# A minibinder for ribosomal protein L25

The starting design is a 90-residue minibinder that lays its beta strands against 50S ribosomal protein L25 from Buchnera aphidicola. All structures and binding effects here are computed, not measured.

Target: METILNVNIRNLIGTNNINKLKNQNKCPAILYSIENKSVPIELDEKEIFKLKFMKNIYLKKIFIILNKKKYLVKIKEIQRHVFKNNILHIDFLFIKQIY

Starting design: GESEDLSFGVSDAKNAEEGVAALRREIAERRLSKALSIDLIPLKEKGRAVIMIEFRNKDDPSRGYLLFLFFDDEAEARAMLAEAKRIASQ

Predicted structure:
Amino acid sequence: METILNVNIRNLIGTNNINKLKNQNKCPAILYSIENKSVPIELDEKEIFKLKFMKNIYLKKIFIILNKKKYLVKIKEIQRHVFKNNILHIDFLFIKQIY
Amino acid sequence: GESEDLSFGVSDAKNAEEGVAALRREIAERRLSKALSIDLIPLKEKGRAVIMIEFRNKDDPSRGYLLFLFFDDEAEARAMLAEAKRIASQ
Repeated sequence: METILNVNIRNLIGTNNINKLKNQNKCPAILYSIENKSVPIELDEKEIFKLKFMKNIYLKKIFIILNKKKYLVKIKEIQRHVFKNNILHIDFLFIKQIY
Repeated sequence: GESEDLSFGVSDAKNAEEGVAALRREIAERRLSKALSIDLIPLKEKGRAVIMIEFRNKDDPSRGYLLFLFFDDEAEARAMLAEAKRIASQ
């Protein structure tokens, strides 16, 4: 089964942006290149829900849709809430584009 | 089309002139071909925008490159967009 996440570019700057994401039920994330450049992105809670049931999440490649284009990524790291196991932040690694 | 290898660069631009300079620098340094797409993406934060440009490597068309240019002012991004289309089509 193919996992596809819809993501949007977000602003990097300002504590208000992070708080606004939490209030809007959005999860902050970062898309990294192999050259350690980064683009801040965000996902809706419903997109995060797709990840909760994945086995071997760090071993799998997944797809994101960004600006209506499909890209292959893998999960580099997930930060979770200590008690609630909710996903707080995701780091993605960019692999390639699929048109 | 499908790209086997894709990387990206990120720059900030205060105005259209800085955006054009960054674009010209990236094209030269990375030996980029004619752009495949150029998109302006307004951000939720008022007045901010990103220009996202897709290229291929001139020497190896299977290698792709995305350039993300972050602007504090959408008007400056739009001003740069017209010039970017001219530069990247050559």

The binder's first strand sets F8 among target residues L31, Y32, S33, K37, S38, V39 and F94, while binder L6 lies along the target's last strand. Binder L43, V50, F68 and F70 gather around target I9. Each candidate mutates the parent sequence, meaning the best design so far.

## The first strand and the sheet face

Q: Binder E4, in the first strand, only grazes target I95 and K96. Is E4A a predicted improvement or a regression?

A: Neither; it performs on par, and the parent sequence stays. A4 makes a backbone hydrogen bond with target Q97 and rests against Y99, but these contacts bring no clear benefit.

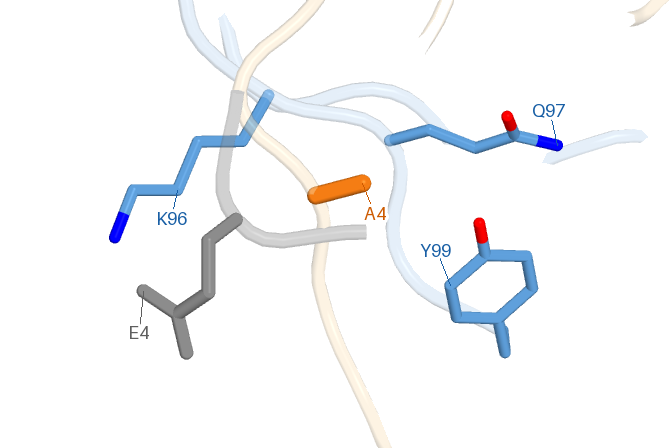
E4A near target K96, Q97 and Y99, with the old side chain gray, the new one orange and target residues blue. Only one of the repeated predictions is pictured each time, with dashes for its possible hydrogen bonds; some don't hold up in repeat predictions, and the text doesn't count them.

Q: Binder E2 and the helix residue R30 form salt bridges with target K96 and E35, respectively. In a binder loop, L43 touches target I9 and E45 hydrogen-bonds to N11. If I order E2I, R30Y, L43P and E45Y together, should I expect better or worse binding?

A: Far worse, with no reliable pose predicted. Lost salt bridges or a proline-constrained loop could contribute, but no mutation can be singled out.

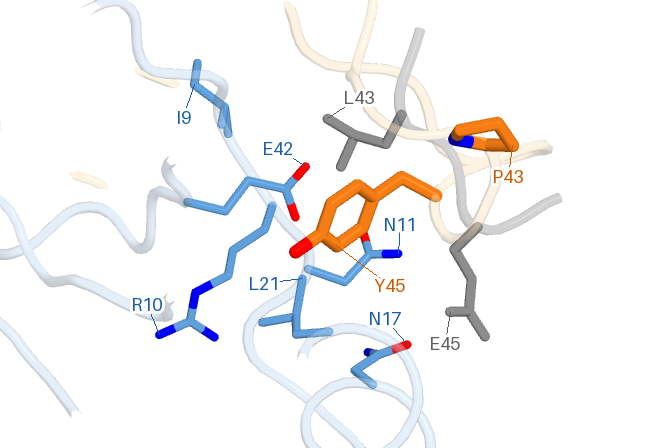
E45Y and L43P overlaid on the earlier pose, near target I9, R10 and N11.

Q: Binder M52, in the third strand, contacts target L66, N67 and Y71. True or false: M52W changes predicted binding very little.

A: False; it deteriorates. W52 keeps target L66 and N67 and trades Y71 for I9. Its rigid ring may fit less comfortably than flexible methionine.

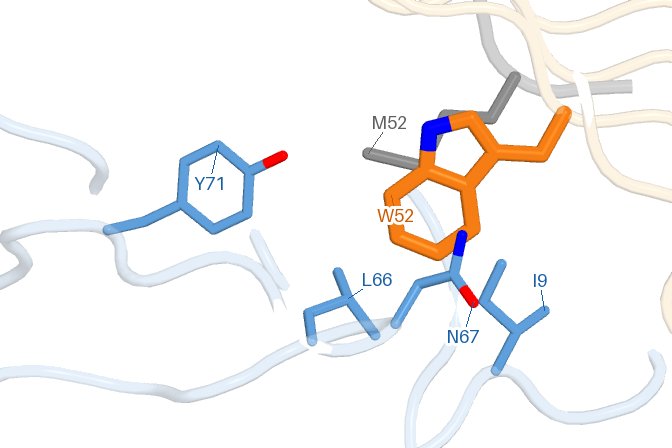
M52W beside target I9, L66, N67 and Y71.

Q: Binder S3 skims the target's last strand, E45 bonds to target N11, and N57 has no stable partner. Third-strand E54 pairs with target K69 and hydrogen-bonds to Q97 and Y99. Is a candidate with S3F, E45K, E54A and N57P predicted to bind less or more avidly?

A: Less avidly, and in a different pose. K45 grazes target N25, while the other new residues find no lasting contact. Losing several polar links at once may unsettle the placement.

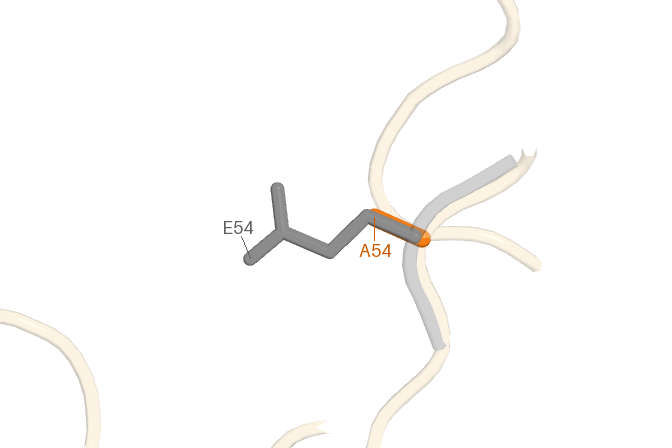
E54A, with the old binder overlaid on the new pose and no target residue close enough to draw.

Q: Binder S3 skims the target's last strand, S7 brushes target E35 and F94, L43 meets I9, and E54 engages K69, Q97 and Y99. Do S3M, S7A, L43E and E54H add up to a predicted improvement or a regression?

A: A regression. M3 and A7 remain marginal, E43 moves to target N11, and H54 retains only Y99. Placing a charge beside hydrophobic target I9 may cost something, though the mutations are not tested separately.

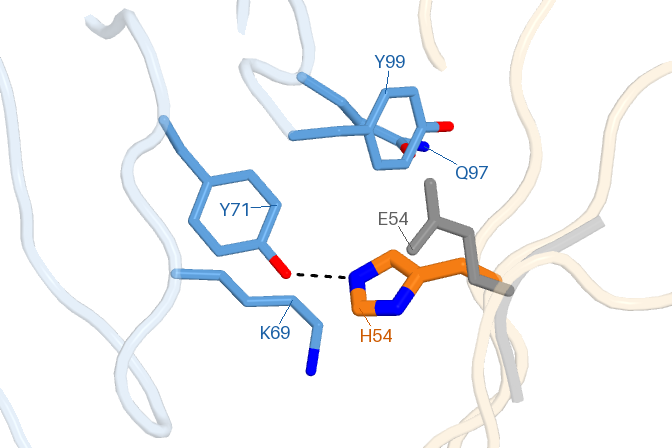
E54H beside target K69, Y71, Q97 and Y99.

## The loop by target N11 and the sheet edges

Q: Binder E45 lies against target N11 and hydrogen-bonds to it. Would the shorter acid of E45D be expected to bind better or worse?

A: Neither; it is about the same and is not kept. D45 still touches N11 without the hydrogen bond, suggesting that this bond contributes little.

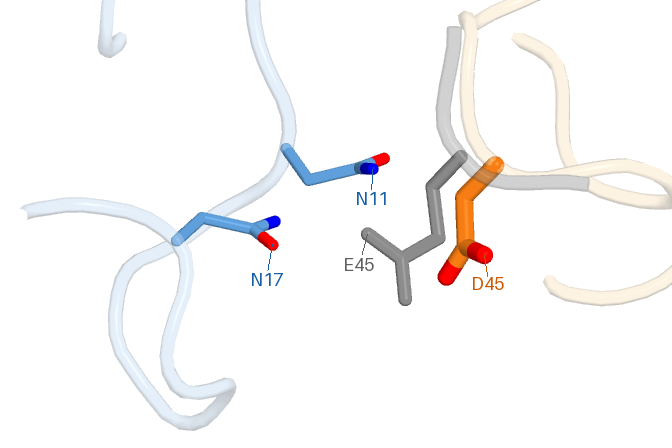
E45D near target N11 and N17.

Q: Binder S37, in the second strand, hydrogen-bonds to target K69. True or false: S37P has little effect on modelled binding.

A: True, so the parent sequence stands. P37 scarcely reaches K69, and binder R56 loses its bond to target Y99. New packing between binder E54 and K69 may compensate.

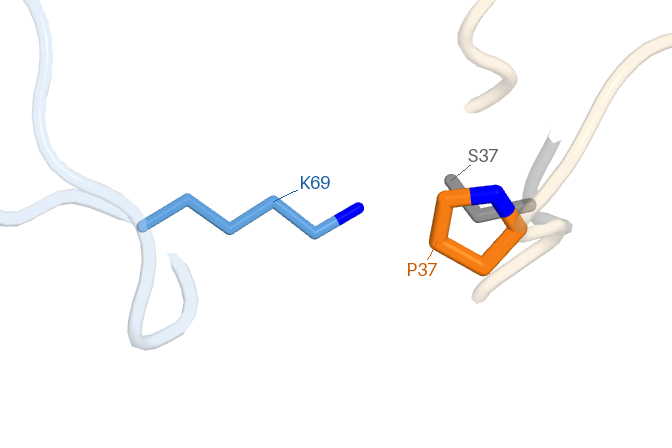
S37P beside target K69.

Q: Binder G1 grazes target Y99, L6 contacts Y71, F94, K96 and Q97, R30 pairs with E35, and L43 meets I9. With G1M, L6T, R30N and L43N, does the candidate bind less or more avidly in the prediction?

A: About equally avidly, and it is set aside. T6 keeps target F94 and K96, N43 meets N11, and M1 and N30 have no stable partners. The helix's salt bridge appears dispensable in this combination.

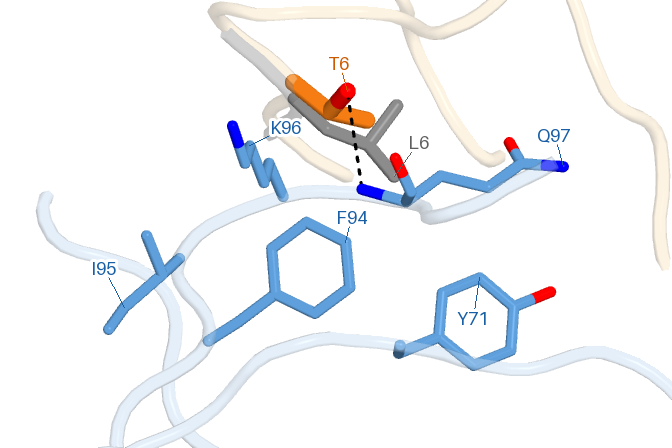
L6T among target Y71, F94, I95, K96 and Q97.

Q: Binder loop residues E45 and R48 both lie against target N11, with E45 supplying a hydrogen bond. Is E45D plus R48T a computed improvement or a regression?

A: An improvement, and both mutations enter the parent sequence. T48 now hydrogen-bonds to N11 while D45 rests against it, although binder D39 loses its salt bridge to target K69. Because E45D alone is neutral, R48T seems to make the difference, at least alongside D45. Threonine's short, hydroxyl-bearing side chain plausibly suits asparagine better than a long, mobile arginine.

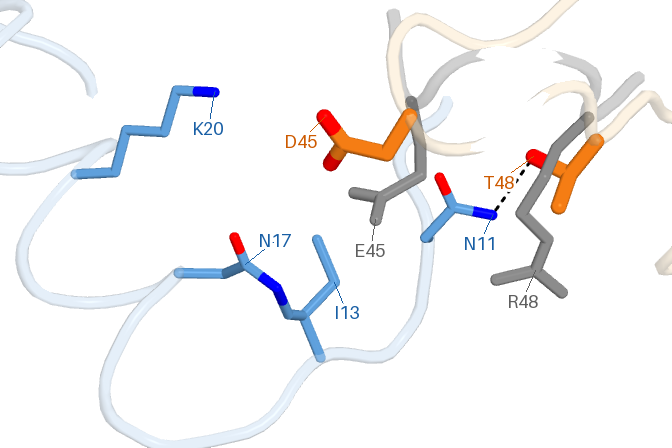
E45D and R48T near target N11, I13, N17 and K20.

## Around target V39

Q: Binder F8 nestles among target L31, Y32, V39, F94 and their neighbours. Loop residue K44 pairs with target E42 but also lies near positive K26. Before I order F8R with K44R, is it predicted to bind better or worse?

A: Far worse; no dependable pose emerges. K44R preserves its charge, so forcing a charged arginine into F8's largely hydrophobic site is the likelier cause, though this is not isolated.

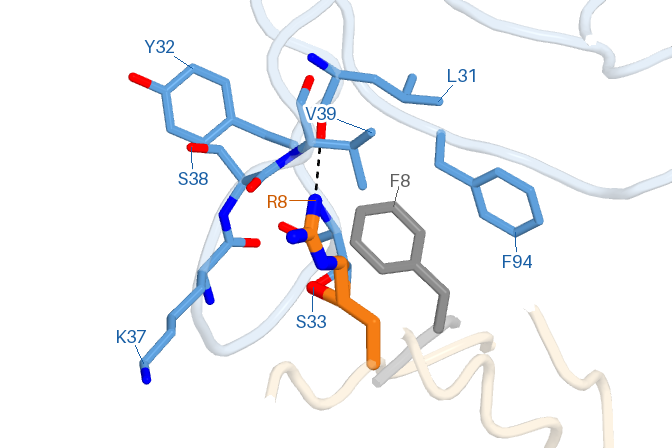
F8R among target L31, Y32, S33, K37, S38, V39 and F94.

Q: Binder M52 now touches target N67 and Y71, while fourth-strand F68 covers I9 and V39. True or false: M52R with F68R leaves predicted binding nearly unchanged.

A: False; it deteriorates sharply, and the binder cannot be placed with confidence. Burying two positive charges against a greasy surface, close to target K69, is probably costly.

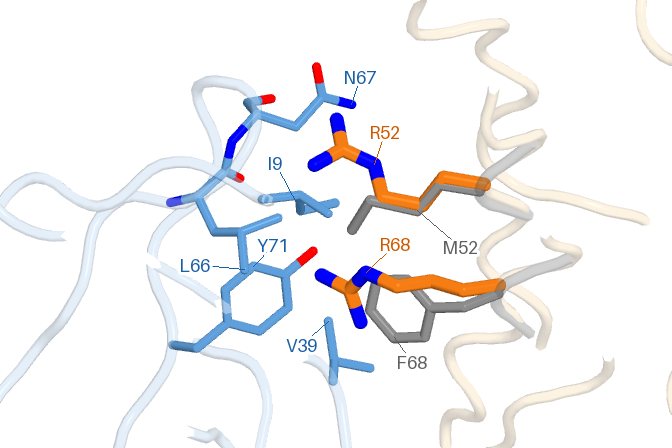
F68R and M52R overlaid on the earlier pose, near target I9, V39, L66, N67 and Y71.

## The target's last strand and the adjoining surface

Q: Binder D5, in the first strand, only brushes target I34. Is D5A modelled to bind less or more avidly?

A: More avidly, and D5A joins the parent sequence. A5 has no persistent target contact, so the contacts do not explain the gain. Aspartate is a poor strand former, and replacing it might steady the strand.

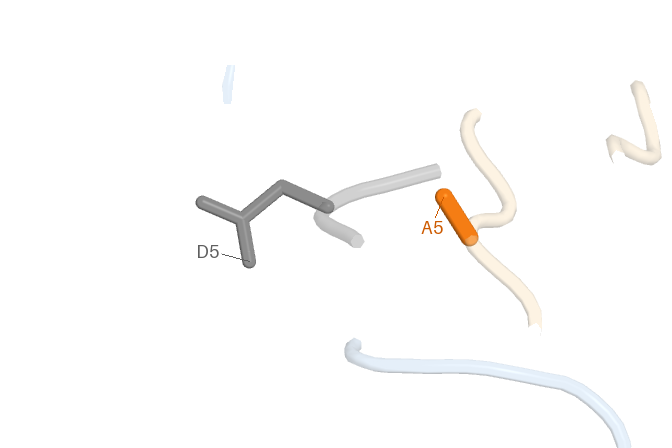
D5A, with the old binder overlaid on the new pose and no target residue close enough to draw.

Q: Binder L6 lies against target F94, K96 and Q97, while third-strand F55 has no regular target partner. Is L6I with F55L a predicted step forward or back?

A: Neither, and the pair is not adopted. I6 only skims target I34, F94 and I95, and L55 stays uninvolved. Binder K44 gains a hydrogen bond to target Q24 as D45 loses a salt bridge to K20, so small changes may cancel.

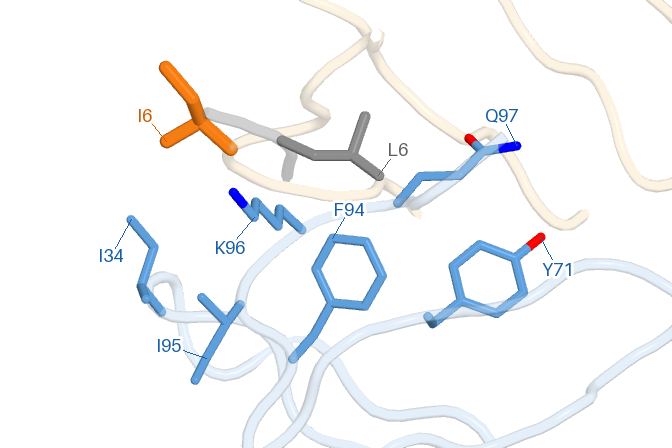
L6I near target I34, F94, I95, K96 and Q97.

Q: Binder E4 grazes target K96 and Q97, D12 and F55 lack stable contacts, and E54 bonds to K69, Q97 and Y99. Should I expect better or worse binding from E4I, D12V, E54T and F55L?

A: Better; predicted binding improves, and all four are carried forward. I4 rests on target Y99 and makes a backbone hydrogen bond with Q97, while binder E2 gains one with Y99. At the first strand's other end, V12 meets target I13. T54 only grazes Q97, and L55 remains uninvolved.

Isoleucine and valine favor strands, so better strand pairing and added hydrophobic contact may outweigh E54's lost bonds. No single mutation earns the credit, and E4A makes the same Q97 bond without a gain.

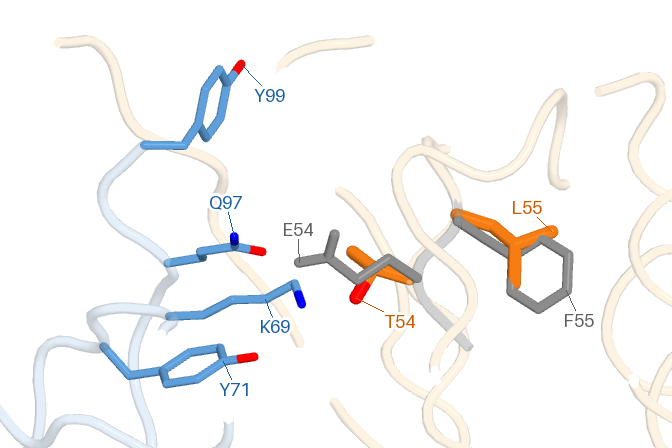
E54T and F55L, with target K69, Y71, Q97 and Y99.

Q: Binder E2 pairs with target Y99 through its backbone, F8 fills its site by F94, R30 bridges to E35, and F71 brushes I13. True or false: E2Q, F8M, R30E and F71I together hardly alter computed binding.

A: False; it drops. Q2 preserves the backbone bond, but M8 loses target F94, and neither E30 nor I71 holds a contact. The missing aromatic ring or repulsion between binder E30 and target E35 could be responsible.

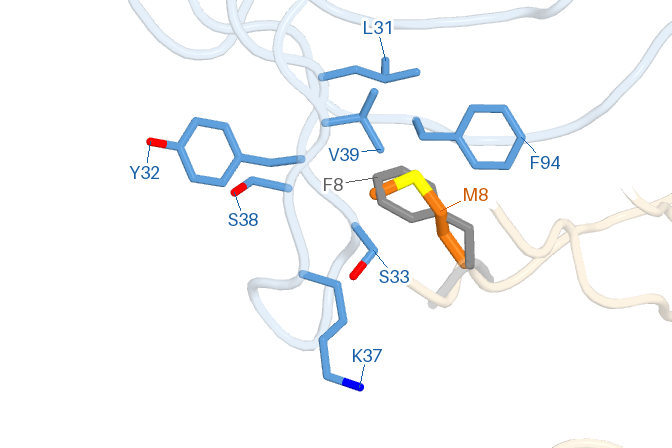
F8M among target L31, Y32, S33, K37, S38, V39 and F94.

Q: Binder I4 engages target Q97 and Y99, D45 bonds to N11, M52 touches I9 and L66, and F68 covers I9 and V39. Is the candidate with I4T, D45N, M52R and F68L predicted to bind less or more avidly?

A: Far less avidly, with no trustworthy pose. M52R again accompanies a large loss, which suggests that charge is unwelcome there, but it is never tested alone.

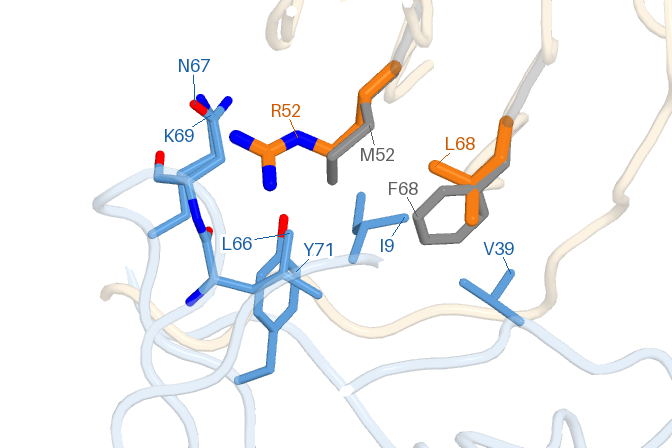
M52R and F68L overlaid on the earlier pose, near target I9, V39, L66 and K69.

## The whole interface

The best design carries E4I, D5A, D12V, E45D, R48T, E54T and F55L. It is predicted to bind far better than the start, with a confidently modelled interface.

Final design: GESIALSFGVSVAKNAEEGVAALRREIAERRLSKALSIDLIPLKDKGTAVIMITLRNKDDPSRGYLLFLFFDDEAEARAMLAEAKRIASQ

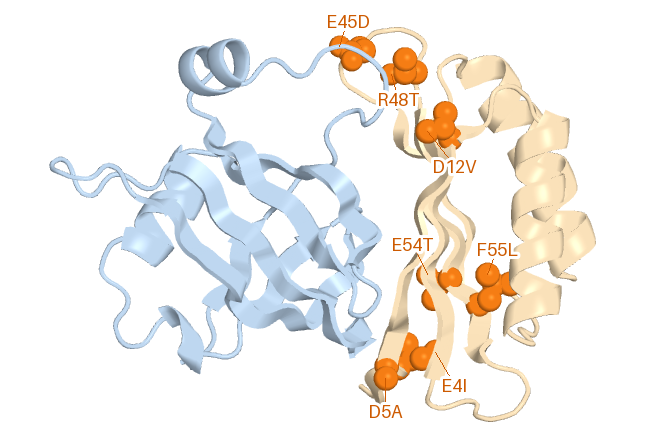
The final complex, with the target pale blue, the binder pale orange and side chains that differ from the start as orange spheres.

The predictions favor a binder whose first strand pairs with target I95, Q97 and Y99 through the backbones of positions 6, 4 and 2. They favor phenylalanine at binder position 8 and a hydrophobic face of V50, M52, F68 and F70 around target I9. Alanine is preferred to aspartate at position 5, and short polar side chains at 45 and 48 suit target N11. Branched hydrophobic residues at 4 and 12 belong to a favorable combination, while positions 6 and 37 tolerate some change.

The predictions argue against tryptophan at binder position 52 and, on the evidence of combined mutations, against arginine at 8, 52 or 68, where the target offers mostly hydrophobic partners.